# Fitting a minibinder to a Desulfosarcina ferredoxin domain

The binder covers a largely nonpolar surface of a 4Fe-4S ferredoxin-type domain-containing protein from Desulfosarcina. Here, helices bearing isoleucine, leucine and valine lie beside cysteine-containing loops whose backbone offers hydrogen-bond partners. The binder is a helical protein of 83 residues.

Target sequence: MRIKVDQSKCTGCLICEITCSLVHTGQVQREASAIRVKFGHLDHARHQPVVCRQCKRMLCLKSEDKKSDEMLRQSFFWKNDNHRKADCAFDALFASGDNLIHCNLCGGDPECIKSCPTGALRLSA

Starting binder: NIAKRIKQKAKEAIANGESLLTFVLKLARKMREKIKEKKNPKEYNRYLGIKVYKEALGLEDVPNEEITEEDIADGFLLLRELQ

The predicted pose of the binder on its target:
Amino acid sequence: MRIKVDQSKCTGCLICEITCSLVHTGQVQREASAIRVKFGHLDHARHQPVVCRQCKRMLCLKSEDKKSDEMLRQSFFWKNDNHRKADCAFDALFASGDNLIHCNLCGGDPECIKSCPTGALRLSA
Amino acid sequence: NIAKRIKQKAKEAIANGESLLTFVLKLARKMREKIKEKKNPKEYNRYLGIKVYKEALGLEDVPNEEITEEDIADGFLLLRELQ
Repeated sequence: MRIKVDQSKCTGCLICEITCSLVHTGQVQREASAIRVKFGHLDHARHQPVVCRQCKRMLCLKSEDKKSDEMLRQSFFWKNDNHRKADCAFDALFASGDNLIHCNLCGGDPECIKSCPTGALRLSA
Repeated sequence: NIAKRIKQKAKEAIANGESLLTFVLKLARKMREKIKEKKNPKEYNRYLGIKVYKEALGLEDVPNEEITEEDIADGFLLLRELQ
């Protein structure tokens, strides 16, 4: 299960970033959003929501940590000490202070999908 | 500018007992309704997004050429001041 993006429907409204940070932190704070919209640089370029792809193998942590993959998948905040840098091939794991911000799908009912006005975001298997 | 208008709309909602999250979710719902009224837009782009924002907030009096995506983002960032 993951958030699928239809970039052709993204208007760049940022509702998803606002909603994500509000739900998980109680504050409007783009730095605490696990989904982030890359704006197009030209009038013809489309905006691209960037969000975790929920990879089966969690190679984004070069980790000897013994926590189960499921506990990490459920966590929105991953501790970010400077010696365990994340490598996400999709650039969807975001540093914010002492944390990495990780999309946990809001426990299976993503708020960003529910709040997207255009349906650019959907849940898929 | 539009950023201050968004903040003012949120401030009014909070004064009426709404949470900031409720304001954002209701705004998103109104925007979805406005998109449905347009029936299969030819293109989803920044101009559609700006138009729908304005309609959902009752801000049709602000000319489109004065609104950027950064202005909308700035408006949502100003919401931090209401927390």

All structures and changes in binding described here come from computation, not measurement. Each round makes replacements in the working design, the best one so far, and they carry forward only where stated.

## Helix 2 and neighbouring contacts

Round 1. Binder Leu25 grazes target Thr19 and Ser115. Binder Arg32 hydrogen-bonds to the target backbone at Lys114 and Cys116, as binder Gln83 does at Val28. If the working design acquires L25T/R32W/Q83V, which way does binding move?

Result: Sharply downward, by prediction. No reliable binding arrangement emerges. Lost backbone hydrogen bonds are a plausible cause, though no single replacement can be blamed.

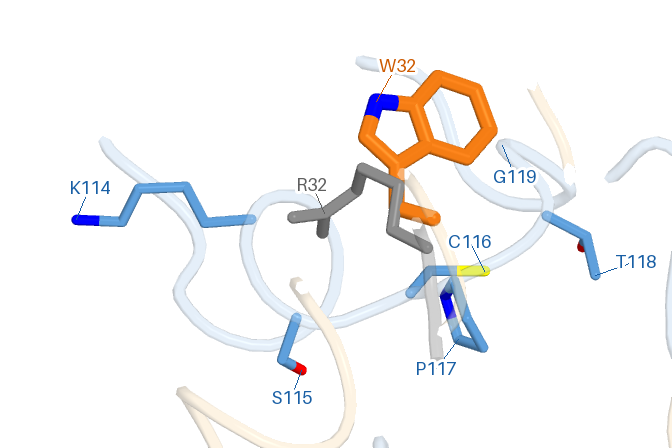
R32W near target Lys114, Cys116 and Pro117, with the old side chain gray, the new one orange and target residues blue. These views use one predicted model apiece and draw its polar contacts as dashes; the discussion ignores those that don't recur across predictions.

Round 2. Binder Leu27 brushes target Ile15, and binder Arg46 skims target Thr11, Asp43 and His47. What does L27F/R46Y do to affinity?

Result: It greatly lowers predicted affinity. The phenylalanine rests against target Ile15, while the tyrosine makes only glancing contact. Binder Met31 loses target Ile15 and binder Tyr53 loses target Cys13, suggesting that added bulk displaces neighbours.

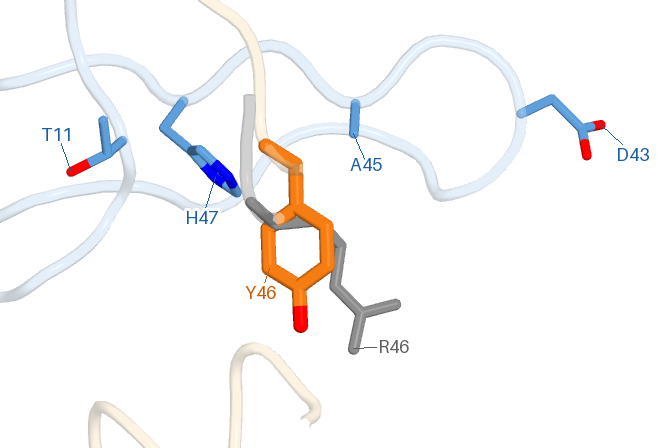
R46Y beside target Thr11, Asp43, Ala45 and His47.

Round 3. Binder Leu77 has no consistent partner, and binder Arg80 lies against target Val28. Is L77F/R80Y predicted to be the better binder?

Result: No, predicted worse. The phenylalanine reaches target Leu14, Ile18, Val28 and Arg30, and the tyrosine also meets Ile18. However, the binder shifts, and its Leu20, Leu21 and Val24 lose contacts. The rings on helix 4 may gain their footing at helix 2's expense.

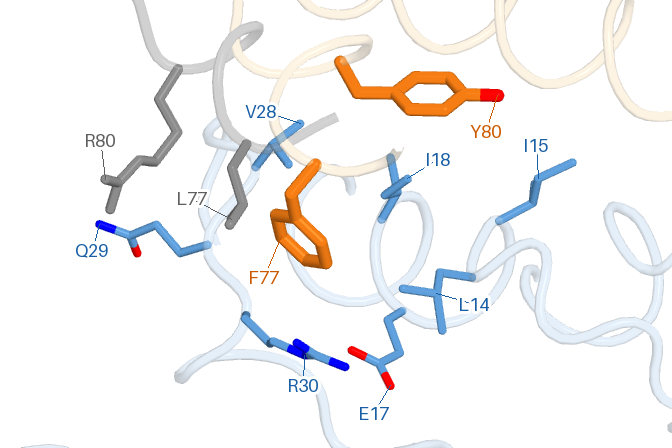
L77F/R80Y near target Leu14, Ile18, Val28 and Arg30.

Round 4. Binder Leu20 touches target Leu22 and Val28, while binder Tyr53 hydrogen-bonds to the backbone of target Cys13. Is L20W/Y53W stronger or weaker than the working design?

Result: Much weaker, as modelled, with no dependable placement on the target. Two tryptophans may be more than these sites can accommodate.

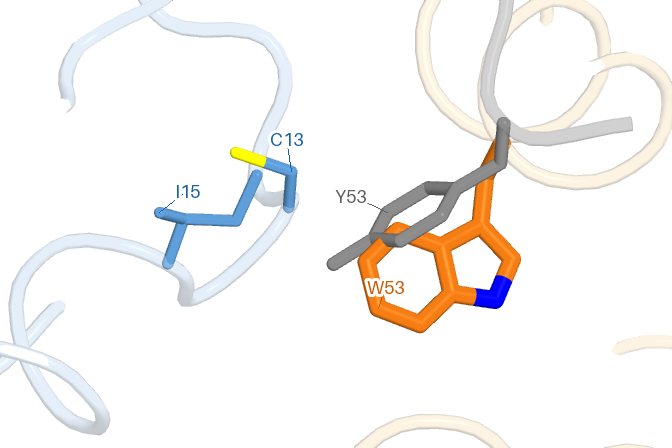
Y53W beside target Cys13 and Ile15.

Round 5. Binder Leu21 contacts target Leu22 and Val23, and binder Tyr44, in a loop, contacts target Lys9, Thr11 and Thr118. If only improved binders merit making, does L21K/Y44F qualify?

Result: It doesn't; predicted binding goes down. The lysine only brushes the leucine's partners, and the phenylalanine loses target Thr11. Placing a charge against a nonpolar patch is a likely cost.

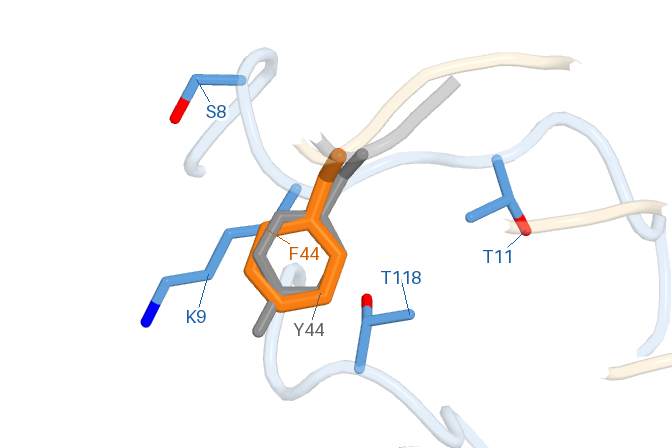
Y44F among target Ser8, Lys9, Thr11 and Thr118.

Round 6. Binder Leu20 meets target Leu22 and Val28, binder Ala28 sits against target Ser115, and binder Glu69 hydrogen-bonds to target His47. Would you keep or drop L20I/A28E/E69Q?

Result: Drop it; computed binding suffers badly, and no convincing complex forms. Glutamate may fit poorly in the alanine's small space, although either accompanying replacement could contribute.

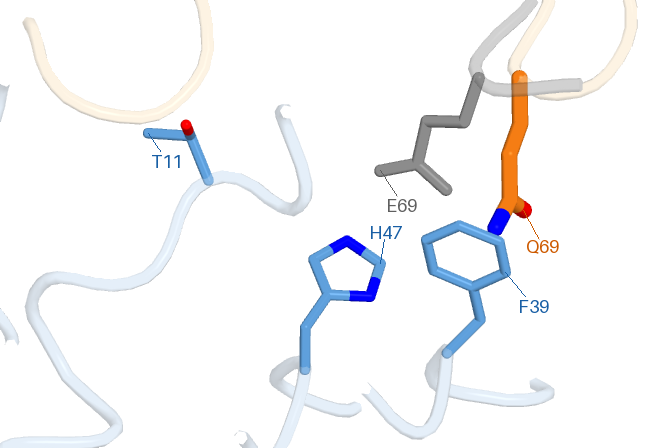
E69Q, overlaid on the earlier design's pose, near target Thr11, Phe39 and His47.

## Helix 4 and the binder's tail

Round 7. Binder Ala73 grazes target Leu14. Binder Gln83 touches target Gln27 and Val28, hydrogen-bonding to the latter's backbone. Where would A73D/Q83Y send binding?

Result: Far downward, the prediction says. The aspartate presses against target Leu14, and the tyrosine lies on target Gly26 and Gln27 without the hydrogen bond. Either that loss or a carboxylate against leucine could be costly.

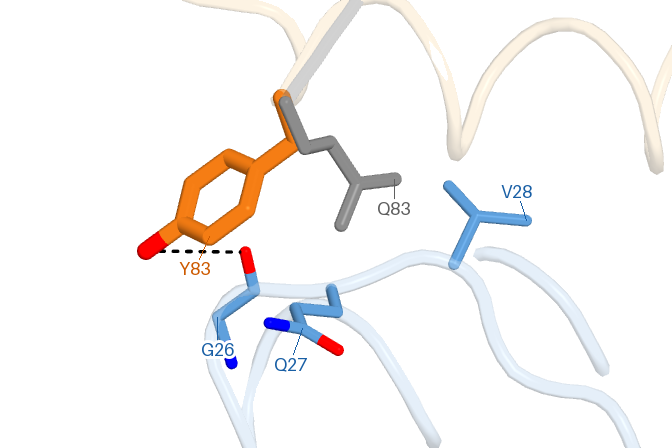
Q83Y beside target Gly26, Gln27 and Val28.

Round 8. Binder Tyr53, on helix 3, touches target Cys13 and bonds to its backbone, while binder Arg80 leans on target Val28. How does Y53F/R80E affect affinity?

Result: It raises predicted affinity, and both replacements enter the working design. The glutamate retains target Val28, while the phenylalanine has no consistent contact in this model. Helix 2 gains contacts with target Lys114, Ser115 and Pro117 but gives up others. Glutamate may suit nearby target Arg30 better than arginine does, though no salt bridge appears and neither replacement is tested alone.

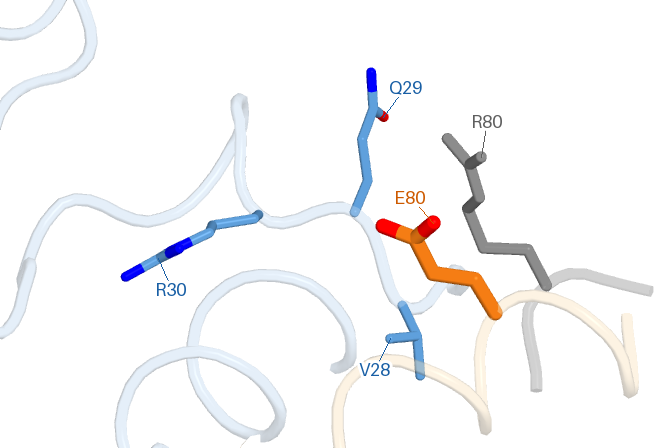
R80E near target Val28, Gln29 and Arg30.

Round 9. Binder Phe76 covers target Ile15 and Ile18, and binder Gln83 bonds to the backbone of target Val28. Should F76L/Q83E bind better?

Result: No, it is predicted worse. The leucine keeps only target Ile18, and the glutamate only target Gln27. Leucine covers less surface, and a charged glutamate side chain cannot donate a hydrogen bond, so both may contribute.

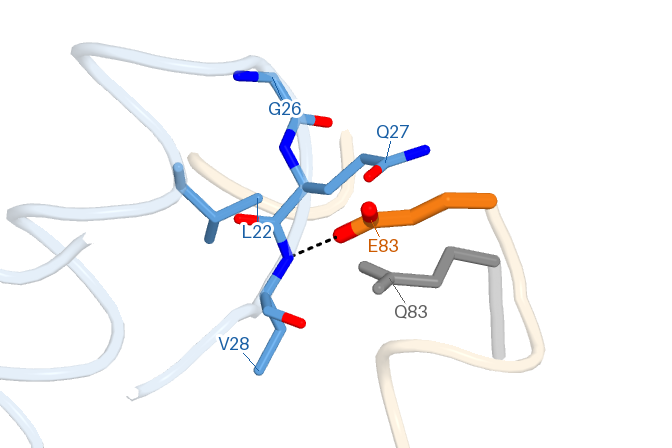
Q83E near target Leu22, Gln27 and Val28.

Round 10. Binder Met31 rests on target Pro117, and binder Phe76 spans target Ile15 and Ile18. Which describes M31E/F76L, a stronger binder or a weaker one?

Result: A far weaker one in the prediction, with no trustworthy pose. F76L also features in the milder decline of round 9, which casts suspicion on the new charge beside the target's proline.

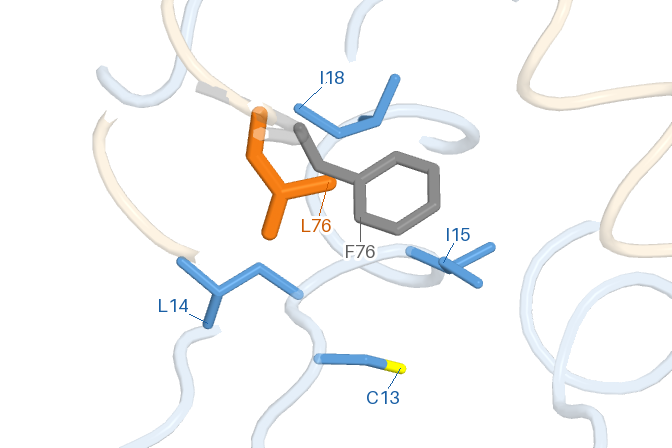
F76L, overlaid on the earlier design's pose, near target Leu14, Ile15 and Ile18.

## Around the target's cysteine loops

Round 11. Binder Leu25 contacts target Lys114 and Ser115, binder Ile35 contacts target Thr118, and binder loop residue Glu60 has no regular partner. On a budget reserved for improvements, does L25M/I35L/E60D qualify?

Result: It qualifies; predicted binding goes up, and all three carry forward. The replaced positions have unchanged partners, while binder Leu21 regains target Leu22 and some other contacts lapse. A better fit along helix 2 is possible, but the contacts do not clearly explain the gain.

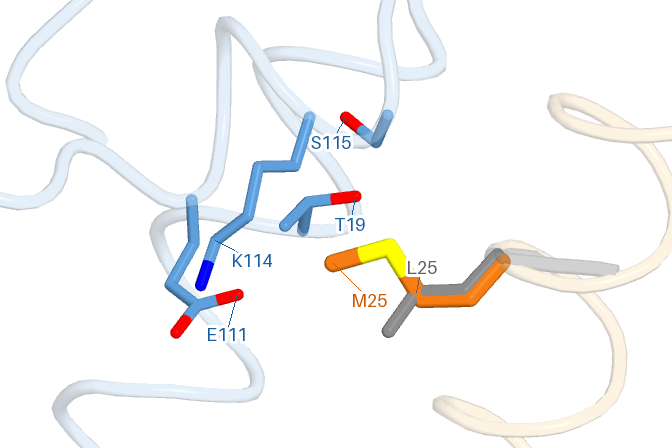
L25M among target Thr19, Glu111, Lys114 and Ser115.

Round 12. Binder Ala28 abuts target Ser115, while binder Asp74, on helix 4, makes no lasting target contact. Is A28S/D74E one to keep or to drop?

Result: Drop it; modelled binding suffers. The serine hydrogen-bonds to the backbone of target Ser115 and touches target Ile15, but binder Met25, Glu70 and Ala73 lose contacts. Those losses may outweigh the new bond.

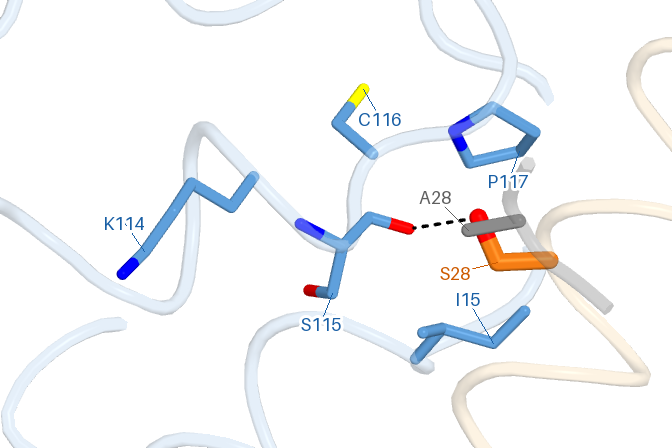
A28S beside target Ile15, Ser115 and Cys116.

Round 13. Binder Glu69 touches target Thr11 and bonds to target His47, binder Ala73 meets target Leu14, and binder Leu79 skims target Val28. Is E69N/A73L/L79G expected to bind better?

Result: No, predicted comparable, so the working design stands. The binder shifts, with the asparagine on target Leu14 and Phe39 and the new leucine on target Leu14 and Arg30. Losses, including the bond to target His47, appear to offset the gains.

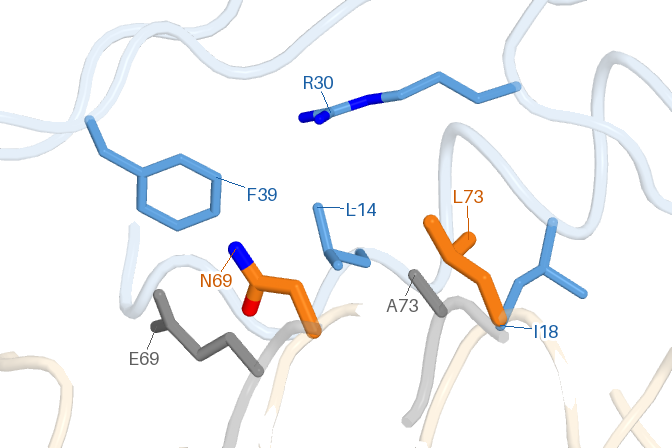
E69N/A73L near target Leu14, Arg30 and Phe39, with the old binder overlaid on the new pose.

Round 14. Binder Leu27 lacks a steady partner, binder Ala28 touches target Ser115, and binder Tyr44 touches target Lys9 and Thr118. What happens to affinity with L27I/A28S/Y44F?

Result: Predicted affinity rises, and all three join the working design. The serine bonds to the backbone of target Ser115, the phenylalanine adds target Thr11, and the isoleucine finds no regular partner. These new contacts may help. Y44F and A28S also appear in the declines of rounds 5 and 12, so their companions or the surrounding design probably matter.

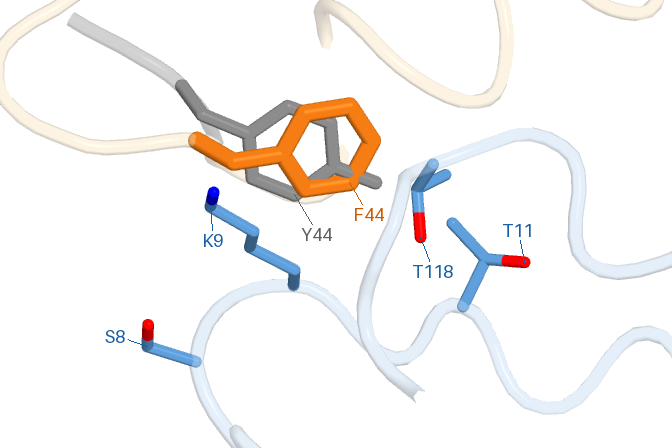
Y44F beside target Ser8, Lys9, Thr11 and Thr118.

## The nonpolar patch and its borders

Round 15. Binder Lys4, on helix 1, has no persistent target contact, and binder Val24 rests on target Ile15. Does K4E/V24L make a stronger binder or a weaker one?

Result: Neither; it is predicted to bind about equally and is not adopted. The leucine reaches both Ile15 and Ile18 of the target, suggesting room for a larger side chain but little reward.

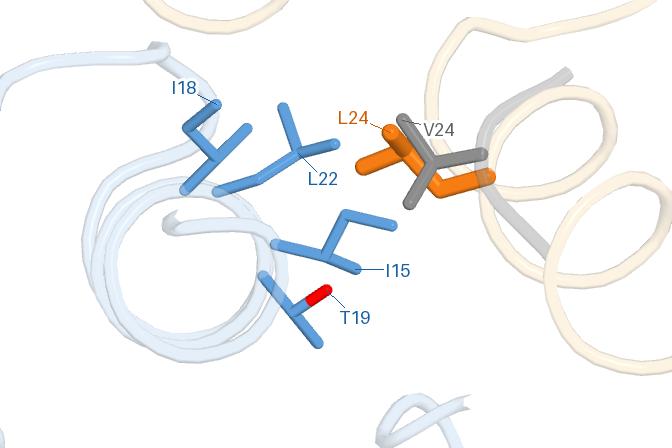
V24L among target Ile15, Ile18, Thr19 and Leu22.

Round 16. Binder Leu20 now only brushes target Leu22 and Val28. Binder Val24 contacts target Ile15, and binder Glu69 bonds to target His47. In which direction would L20Y/V24A/E69D move binding?

Result: Steeply downward, as computed, leaving no credible pose. The shorter alanine and aspartate may fall short of their partners, or the tyrosine may crowd its site.

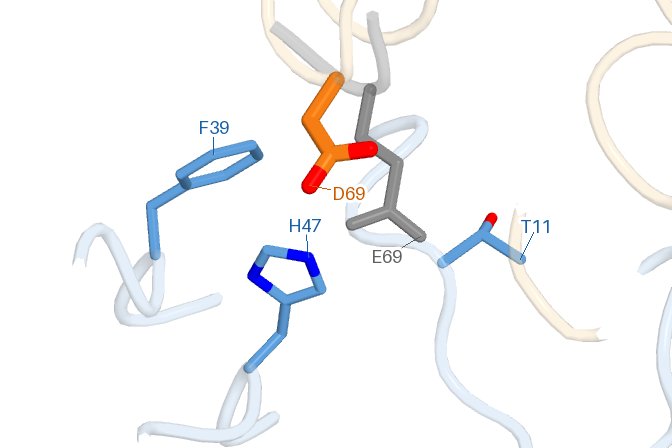
E69D, overlaid on the earlier design's pose, near target Thr11, Phe39 and His47.

Round 17. On helix 4, binder Glu70 lies against target Phe39 and binder Leu77 against target Leu14. Does E70L/L77I earn a place among variants that improve binding?

Result: It doesn't; predicted binding falls. Both positions keep their partners, and the isoleucine adds target Arg30, while binder Glu69 loses target Thr11. These small changes leave the decline largely unexplained.

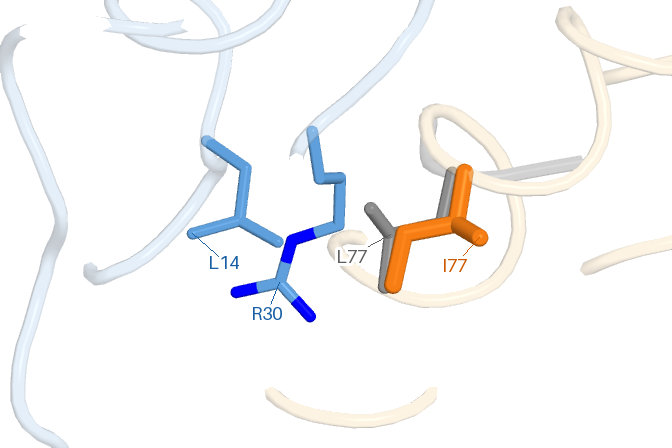
L77I beside target Leu14 and Arg30.

Round 18. Binder Ser28 bonds to the target backbone at Ser115, and binder Arg32 does so at Ile113, Lys114 and Cys116. Binder Phe44 covers target Lys9, Thr11 and Thr118. Would you keep S28I/R32L/F44S?

Result: Drop it; predicted binding suffers severely, and the binder has no well-defined placement. Isoleucine and leucine side chains cannot form those hydrogen bonds, and serine lacks the ring's surface, so several anchors probably go at once.

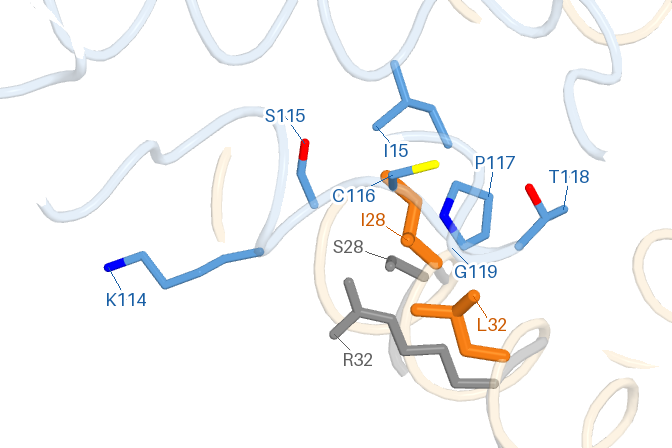
S28I/R32L, overlaid on the earlier design's pose, near target Lys114, Ser115, Cys116 and Pro117.

## The whole interface

The best design overall is the one from round 14, carrying L25M/L27I/A28S/I35L/Y44F/Y53F/E60D/R80E. It is predicted to bind far better than the start, with a confidently modelled interface.

Final binder: NIAKRIKQKAKEAIANGESLLTFVMKISRKMREKLKEKKNPKEFNRYLGIKVFKEALGLDDVPNEEITEEDIADGFLLLEELQ

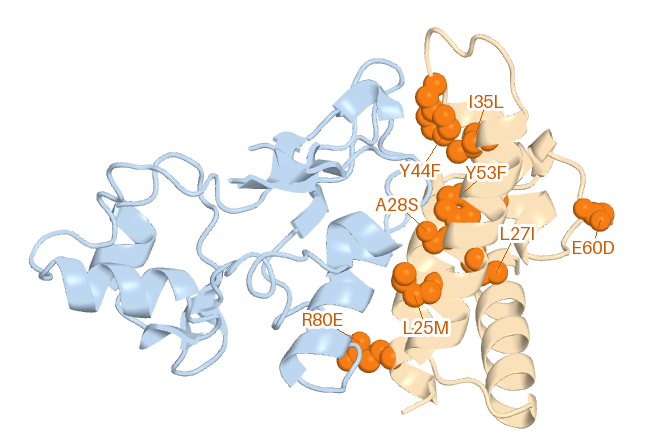
The final complex, with the target pale blue, the binder pale orange and side chains that differ from the start as orange spheres.

Because replacements always come in groups, preferences at single positions are inferences. The predictions favor hydrogen bonds to the target backbone from a small serine at binder position 28, arginine at 32 and glutamine at 83. Binder Arg46 adds another at target Ala45, and binder Glu69 reaches target His47.

Around these bonds, they favor nonpolar side chains of fitting size. On helix 2, binder Leu21, Val24, Met25, Met31 and Leu35 follow the target from its Ile15 and Leu22 across to its Thr118. Binder Phe44 covers target Lys9 and Thr11, binder Phe53 meets target Thr11, Cys13 and Ile15 in the final model, and binder Phe76 spans target Ile15 and Ile18. Glutamate at binder position 80, near target Arg30, belongs to the favored combination.

The predictions disfavor variants that put charge at binder positions 21, 28, 31 or 73, add aromatic rings at 20, 27 or 77, shrink binder Phe76, or remove the hydrogen-bond donors at 32 and 83. They favor a close nonpolar fit that preserves those backbone bonds over simply adding bulk.